Side-chain substitutions in a minibinder against a Crp/Fnr family regulator

The target is a Crp/Fnr family transcriptional regulator from Planctomycetota: MQMIGLSPRKIDFSTLCVTVEKRLCELGHLVPHQFPMTQREVIRSGETVGVYFCVHGPRSVKLTAICDFSKNTVIFYGSDGIRSESLHVMVKEPTAVSA

The starting design is a 79-residue minibinder: SNAAKAAFEAVEALAKYLPPEIVQQGKNIAKEIEKAEKDEKAYLEKTAAIFRFKDFLRQYGGSVSDKTVRRLVDRIINQ

In silico complex, binder last:
Amino acid sequence: MQMIGLSPRKIDFSTLCVTVEKRLCELGHLVPHQFPMTQREVIRSGETVGVYFCVHGPRSVKLTAICDFSKNTVIFYGSDGIRSESLHVMVKEPTAVSA
Amino acid sequence: SNAAKAAFEAVEALAKYLPPEIVQQGKNIAKEIEKAEKDEKAYLEKTAAIFRFKDFLRQYGGSVSDKTVRRLVDRIINQ
Repeated sequence: MQMIGLSPRKIDFSTLCVTVEKRLCELGHLVPHQFPMTQREVIRSGETVGVYFCVHGPRSVKLTAICDFSKNTVIFYGSDGIRSESLHVMVKEPTAVSA
Repeated sequence: SNAAKAAFEAVEALAKYLPPEIVQQGKNIAKEIEKAEKDEKAYLEKTAAIFRFKDFLRQYGGSVSDKTVRRLVDRIINQ
């Protein structure tokens, strides 16, 4: 689902994680919340530029997605390693708005 | 530059132990690393492809008995 709006154009990181986990499980035909999802920040020059997500399914199946904060996209990959879809999402950065 | 070379070497070393479709999966990820290495704007894509390749190696590379191949796989996984 692509989220587009004027006022609430951003989702927070926790909502991103739930969205990604749900969609990866749908793409992999897995029940949500039954398989661990790891996440790794991608850091460049001291700043987080994206997040790599991986749901670790049965029989060592890996379902992966990459969130690019600069492009406001999440790219989802199938278990065969081929890109299956993308999502347009604006994400609030992990380091909250500076004080 | 070195990440794609190492990935292709690992896939080729694994090729005789894996079904052709799995070898091709590994090659596809290695190609993504190579493509991203050539594009300065593709830092995230490169890093993500490296993470995906390490997960590929964890999935398929752990049962190989060849000591040289296992050492290569382990080096890439552990950076």

The site is a set of strands edged by loops. Target V42, V49, Y52 and I66 offer a largely hydrophobic surface, with charged R40, R44, D68 and K71 nearby. Binder helix 3 lies across these strands, while helix 2 reaches the target loop around D80. All structures and effects on binding here are a structure prediction model's estimates, not measurements. Each variant is built on the best design so far, the baseline, and compared with it. Substitutions always refer to the binder.

1. When it comes to R52P, predicted binding gets worse. Binder R52, in helix 3, lies against target Y52, T64 and Y77 and hydrogen-bonds to the backbone of target G81. With proline, the model cannot place the binder reliably. Proline lacks arginine's reach and hydrogen-bond donors, and it probably distorts the helix too. R52 stays.

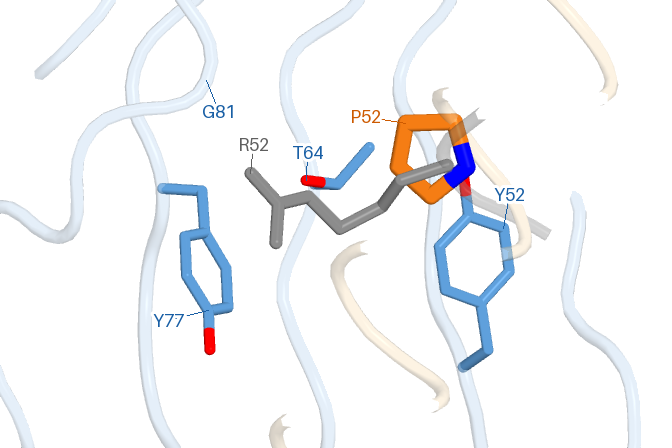
R52P beside target Y52, T64, Y77 and G81, with the old side chain gray, the new one orange and target residues blue. Only one of the repeated predictions is pictured each time, with dashes for its possible hydrogen bonds; only those that persist from model to model count as bonds in the text.

2. F51G, when placed in the baseline, shifts predicted binding unfavorably. Binder F51, also in helix 3, rests on target R40 and Y52, and the glycine variant has no dependable docked position. Removing the side chain likely leaves a gap at the interface and makes the helix more flexible. The starting design remains the baseline.

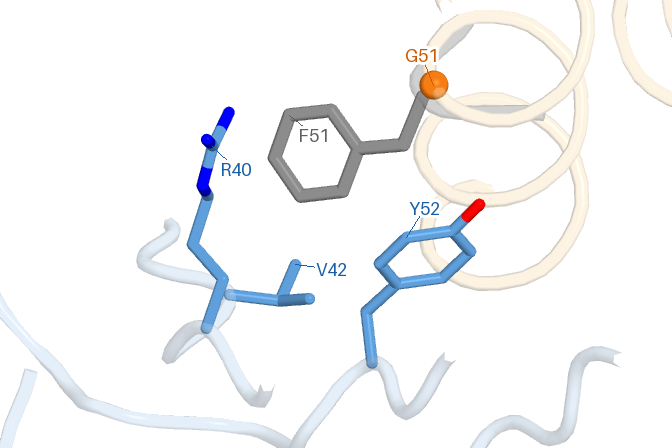
F51G with target R40, V42 and Y52.

3. Under Y43F, predicted binding is better. Early in helix 3, the binder's tyrosine touches target V42 and R44 and hydrogen-bonds to the backbone of target I43. Phenylalanine gives up that bond and sits against target R44 and V49. The hydroxyl may not repay the cost of being pulled out of water here. Y43F is carried forward.

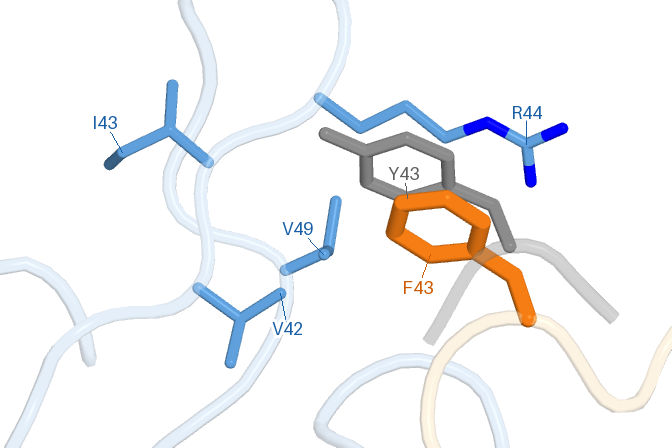
Y43F with target V42, I43, R44 and V49.

4. E40N+A42Q is a predicted loss for binding. Both positions lie in the binder loop before helix 3. Position 40 makes no lasting contact with either side chain, while Q42 leans on target K71, which alanine only grazed. A salt bridge appears between binder E45 and target R83, but hydrogen bonds from binder Q25 to target S79 and from the binder K41 backbone to target K71 disappear. These mixed changes do not single out either substitution, and both are dropped.

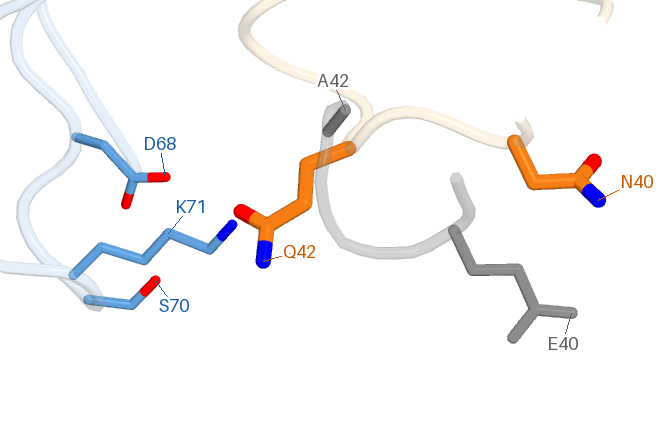
E40N+A42Q with target D68, S70 and K71.

5. For Q25I+I29T, the model expects binding to rise. In helix 2, binder I25 keeps glutamine's contact with target D80 but cannot make its hydrogen bond to the target S79 backbone. Binder position 29 only brushes target G81 before and after, and binder R52 loses its hold on that glycine. The contacts do not explain the gain, and neither substitution can be credited alone. Both join the baseline.

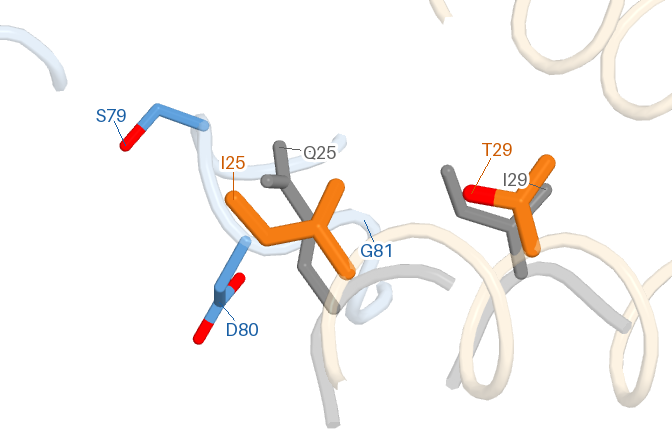
Q25I+I29T with target S79, D80 and G81.

6. Introduced into the baseline, I22K produces a large loss in predicted binding. Binder I22, in helix 2, has no persistent contact with the target, yet lysine there leaves the docking uncertain. The isoleucine may support the binder's own fold, in a spot where a charge is poorly tolerated. I22 is retained.

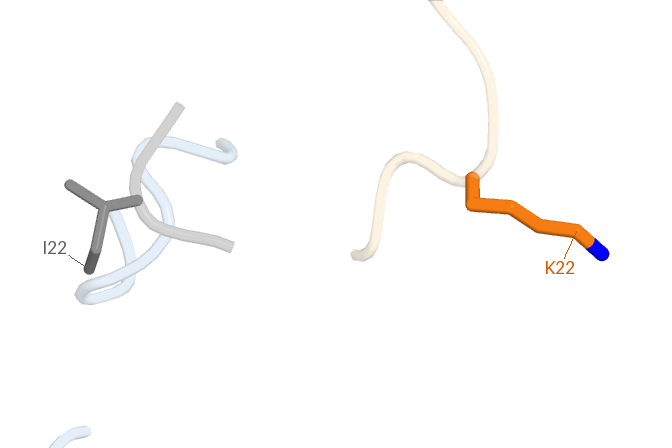
I22K laid onto the earlier design's pose, with no target residue close enough to draw.

7. When it comes to N28S, modelled binding gets worse. Binder N28, in helix 2, hydrogen-bonds to the backbone of target D80 and touches target I82. Serine keeps neither contact, probably because it is too short. Binder I25 also parts from target D80, and binder E45 loses its salt bridge to target K71. N28 stays.

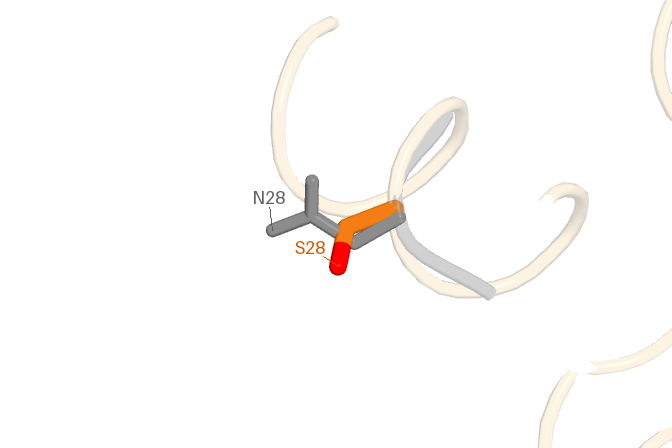
N28S with the old binder laid onto the new pose and no target residue close enough to draw.

8. A48L+F51Y, when placed in the baseline, shifts predicted binding sharply for the worse. In helix 3, binder A48 nestles against target Y52 and I66, and leucine reaches target V42 as well. Binder Y51 keeps phenylalanine's partners, target R40 and Y52. Elsewhere, binder D55 gains a hydrogen bond to target Y52, but binder K41 loses its backbone bond to target K71, and binder R58 approaches the similarly charged target R40. Extra bulk may be displacing the helix, though the pair does not show which substitution is responsible. Neither is kept.

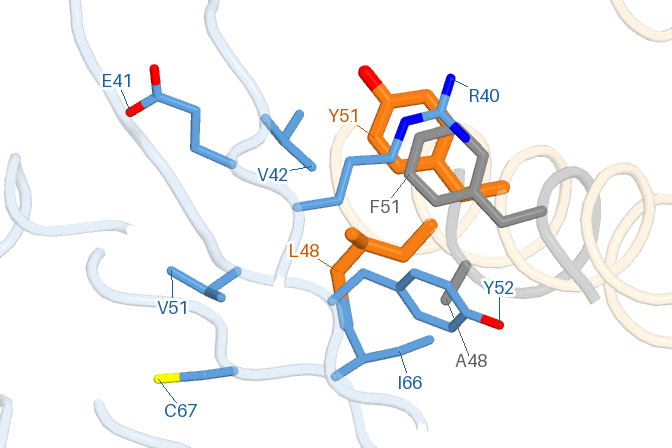
A48L+F51Y with target residues including R40, V42, Y52 and I66.

9. Under E40M, predicted binding is far worse. Binder E40 only skims target R44 from its loop, and with methionine the model finds no convincing complex. Glutamate may offer a loose attraction to that arginine or help keep the loop solvated, but so slight a contact does not explain so large a loss. The baseline is unchanged.

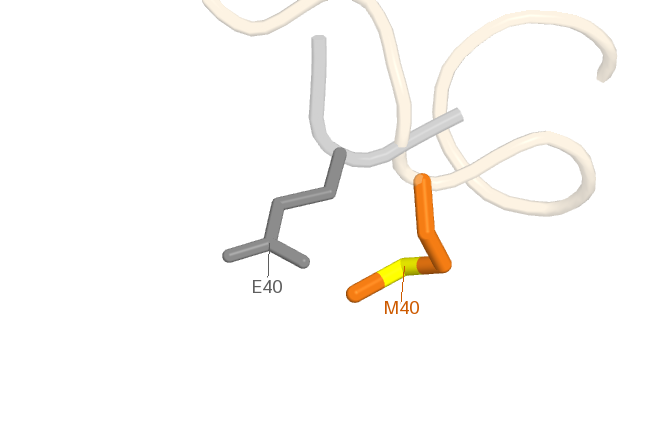
E40M, with no target residue close enough to draw.

10. F51N is a large predicted loss for binding. The binder ring that covered target R40 and Y52 becomes a small polar amide, and the binder's placement becomes unreliable. Together with the glycine result, this suggests that position 51 needs a substantial nonpolar surface. The variant is discarded.

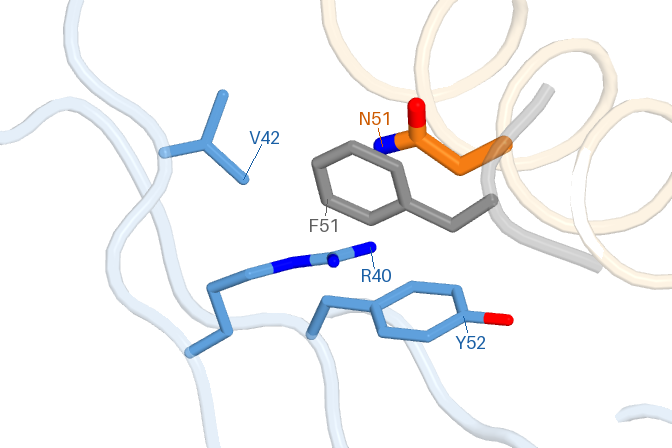
F51N with target R40, V42 and Y52.

11. For A48I, the model expects binding to fall steeply. Like leucine, isoleucine adds target V42 to alanine's contacts with target Y52 and I66. Again binder R58 nears target R40 and binder K41 loses its bond to target K71, while binder N28 also slips off target I82. This time position 48 is changed alone, which suggests that the helix needs a small residue there to seat closely. A48 stays.

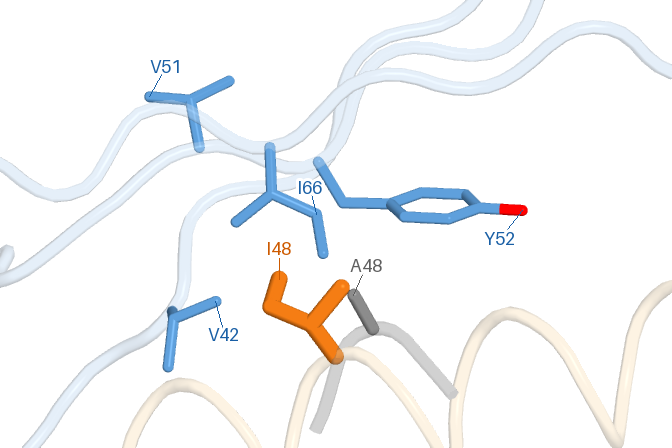
A48I with target V42, V51, Y52 and I66.

12. Introduced into the baseline, F51I produces a large gain in predicted binding. Isoleucine meets target R40 and Y52 just as phenylalanine did, but the neighboring binder R52 rearranges. It leaves target Y77, lies along target K62 and hydrogen-bonds to the backbones of target K62 and G78. A more compact hydrophobic side chain plausibly preserves the packing while letting the arginine settle into better bonds. F51I is carried forward.

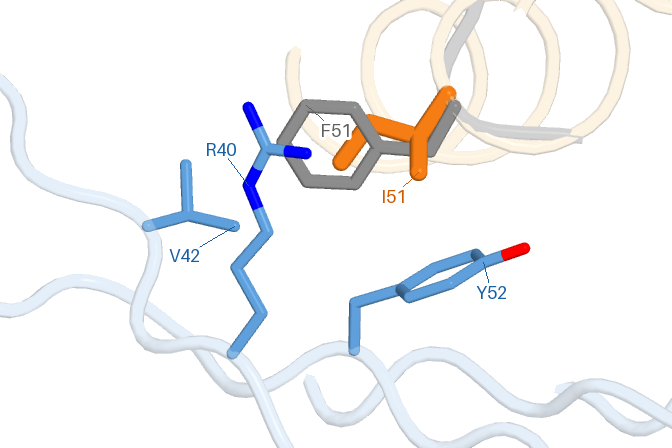
F51I with target R40, V42 and Y52.

13. When it comes to Q59E+V69A, predicted binding gets much worse. Binder Q59, in helix 3, hydrogen-bonds to both the side chain and the backbone of target S60. Glutamate loses the backbone bond, consistent with its lack of an amide donor. Binder position 69, in helix 4, makes no lasting target contact either way, though alanine could weaken the binder's internal packing. Either substitution might be at fault, and both are dropped.

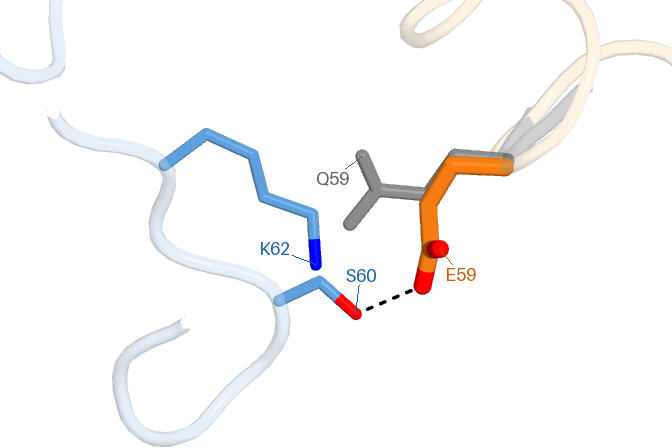
Q59E with target S60 and K62.

14. T47V, when placed in the baseline, shifts modelled binding very unfavorably. Both side chains touch target V42 from helix 3 and are similar in shape, but valine has a methyl in place of the hydroxyl. Binder R52 gains contact with target G81 and loses its hydrogen bond to the target G78 backbone. That lost bond may contribute, although the contacts hardly account for the size of the drop. T47 is retained.

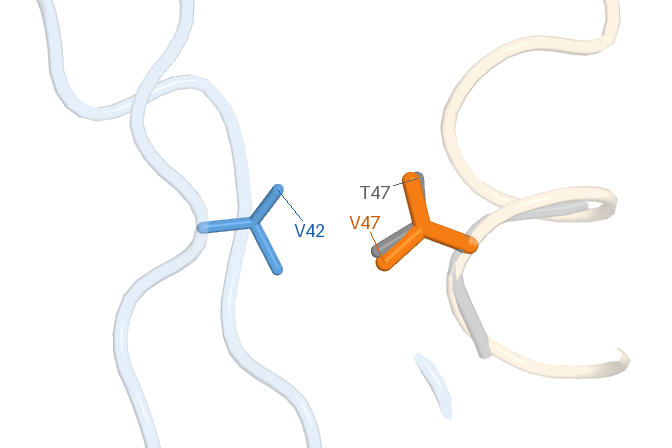
T47V with target V42.

15. Under I22K+Q59E, predicted binding is far worse. In the baseline, binder I22 has no regular target partner and binder Q59 bonds to target S60. The variant cannot be docked with confidence, so its contacts cannot be compared. Lysine's earlier result makes it a plausible cause, but glutamate's share is unknown. Neither is kept.

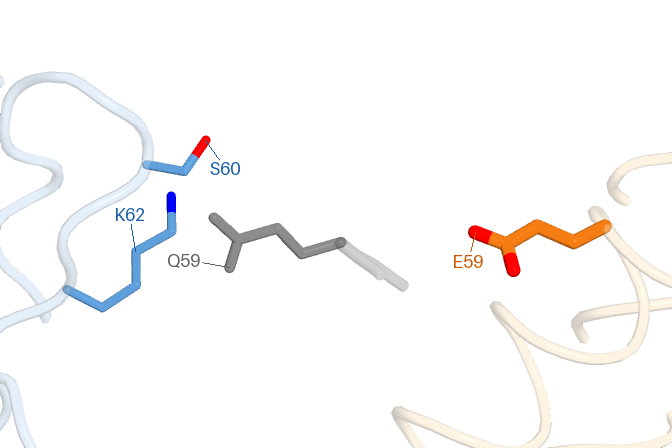
Q59E with target S60 and K62, the variant laid onto the earlier design's pose.

16. I22K alone, now in the baseline carrying I51, is a large predicted loss for binding. Once more, changing a binder residue with no stable target contact leaves the complex poorly defined. Lysine can therefore cause a steep loss without Q59E, perhaps by disturbing how helix 2 packs within the binder. The baseline stands.

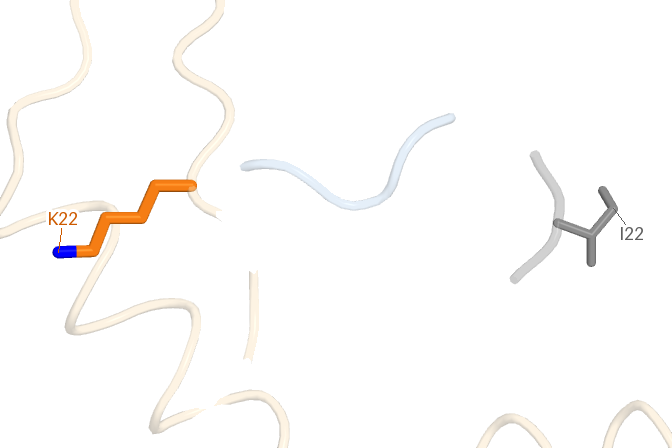
I22K laid onto the earlier design's pose, with no target residue near enough to show.

The best design overall is variant 12, which carries Q25I+I29T+Y43F+F51I and is predicted to bind far better than the start: SNAAKAAFEAVEALAKYLPPEIVQIGKNTAKEIEKAEKDEKAFLEKTAAIIRFKDFLRQYGGSVSDKTVRRLVDRIINQ

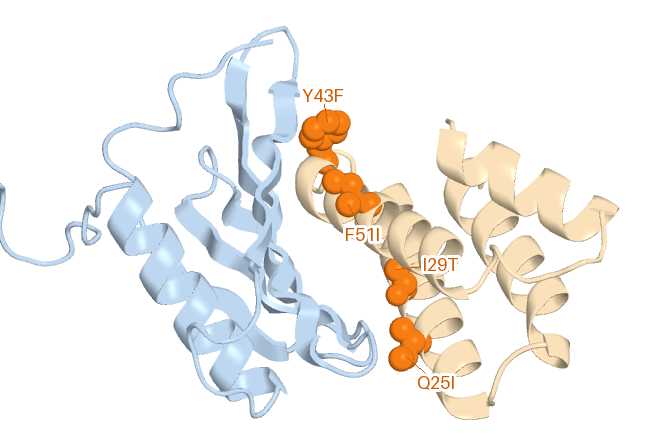
The whole final complex, with the target pale blue, the binder pale orange and side chains that differ from the start as orange spheres.

Against this target, the predictions favor a closely fitted, mostly hydrophobic face on binder helix 3. That means phenylalanine at 43 against target R44, threonine at 47 against target V42, a small alanine at 48 against target Y52 and I66, and a compact hydrophobic isoleucine at 51 against target R40 and Y52. Binder L44 covers target V42, V49 and I66, and binder E45 forms a salt bridge with target K71, though no variant tests either.

Around that face, the predictions favor polar side chains that can reach the target's backbone: binder N28 to target D80, binder R52 to target K62, G78 and S79, and probably binder Q59 to target S60. Binder I25 and T29 are supported only as a pair. In the binder, the predictions argue against bulk at 48, glycine or asparagine at 51, proline at 52, valine at 47 and serine at 28. They also disfavor lysine at 22 and methionine at 40, even though the residues these replace have little or no contact with the target.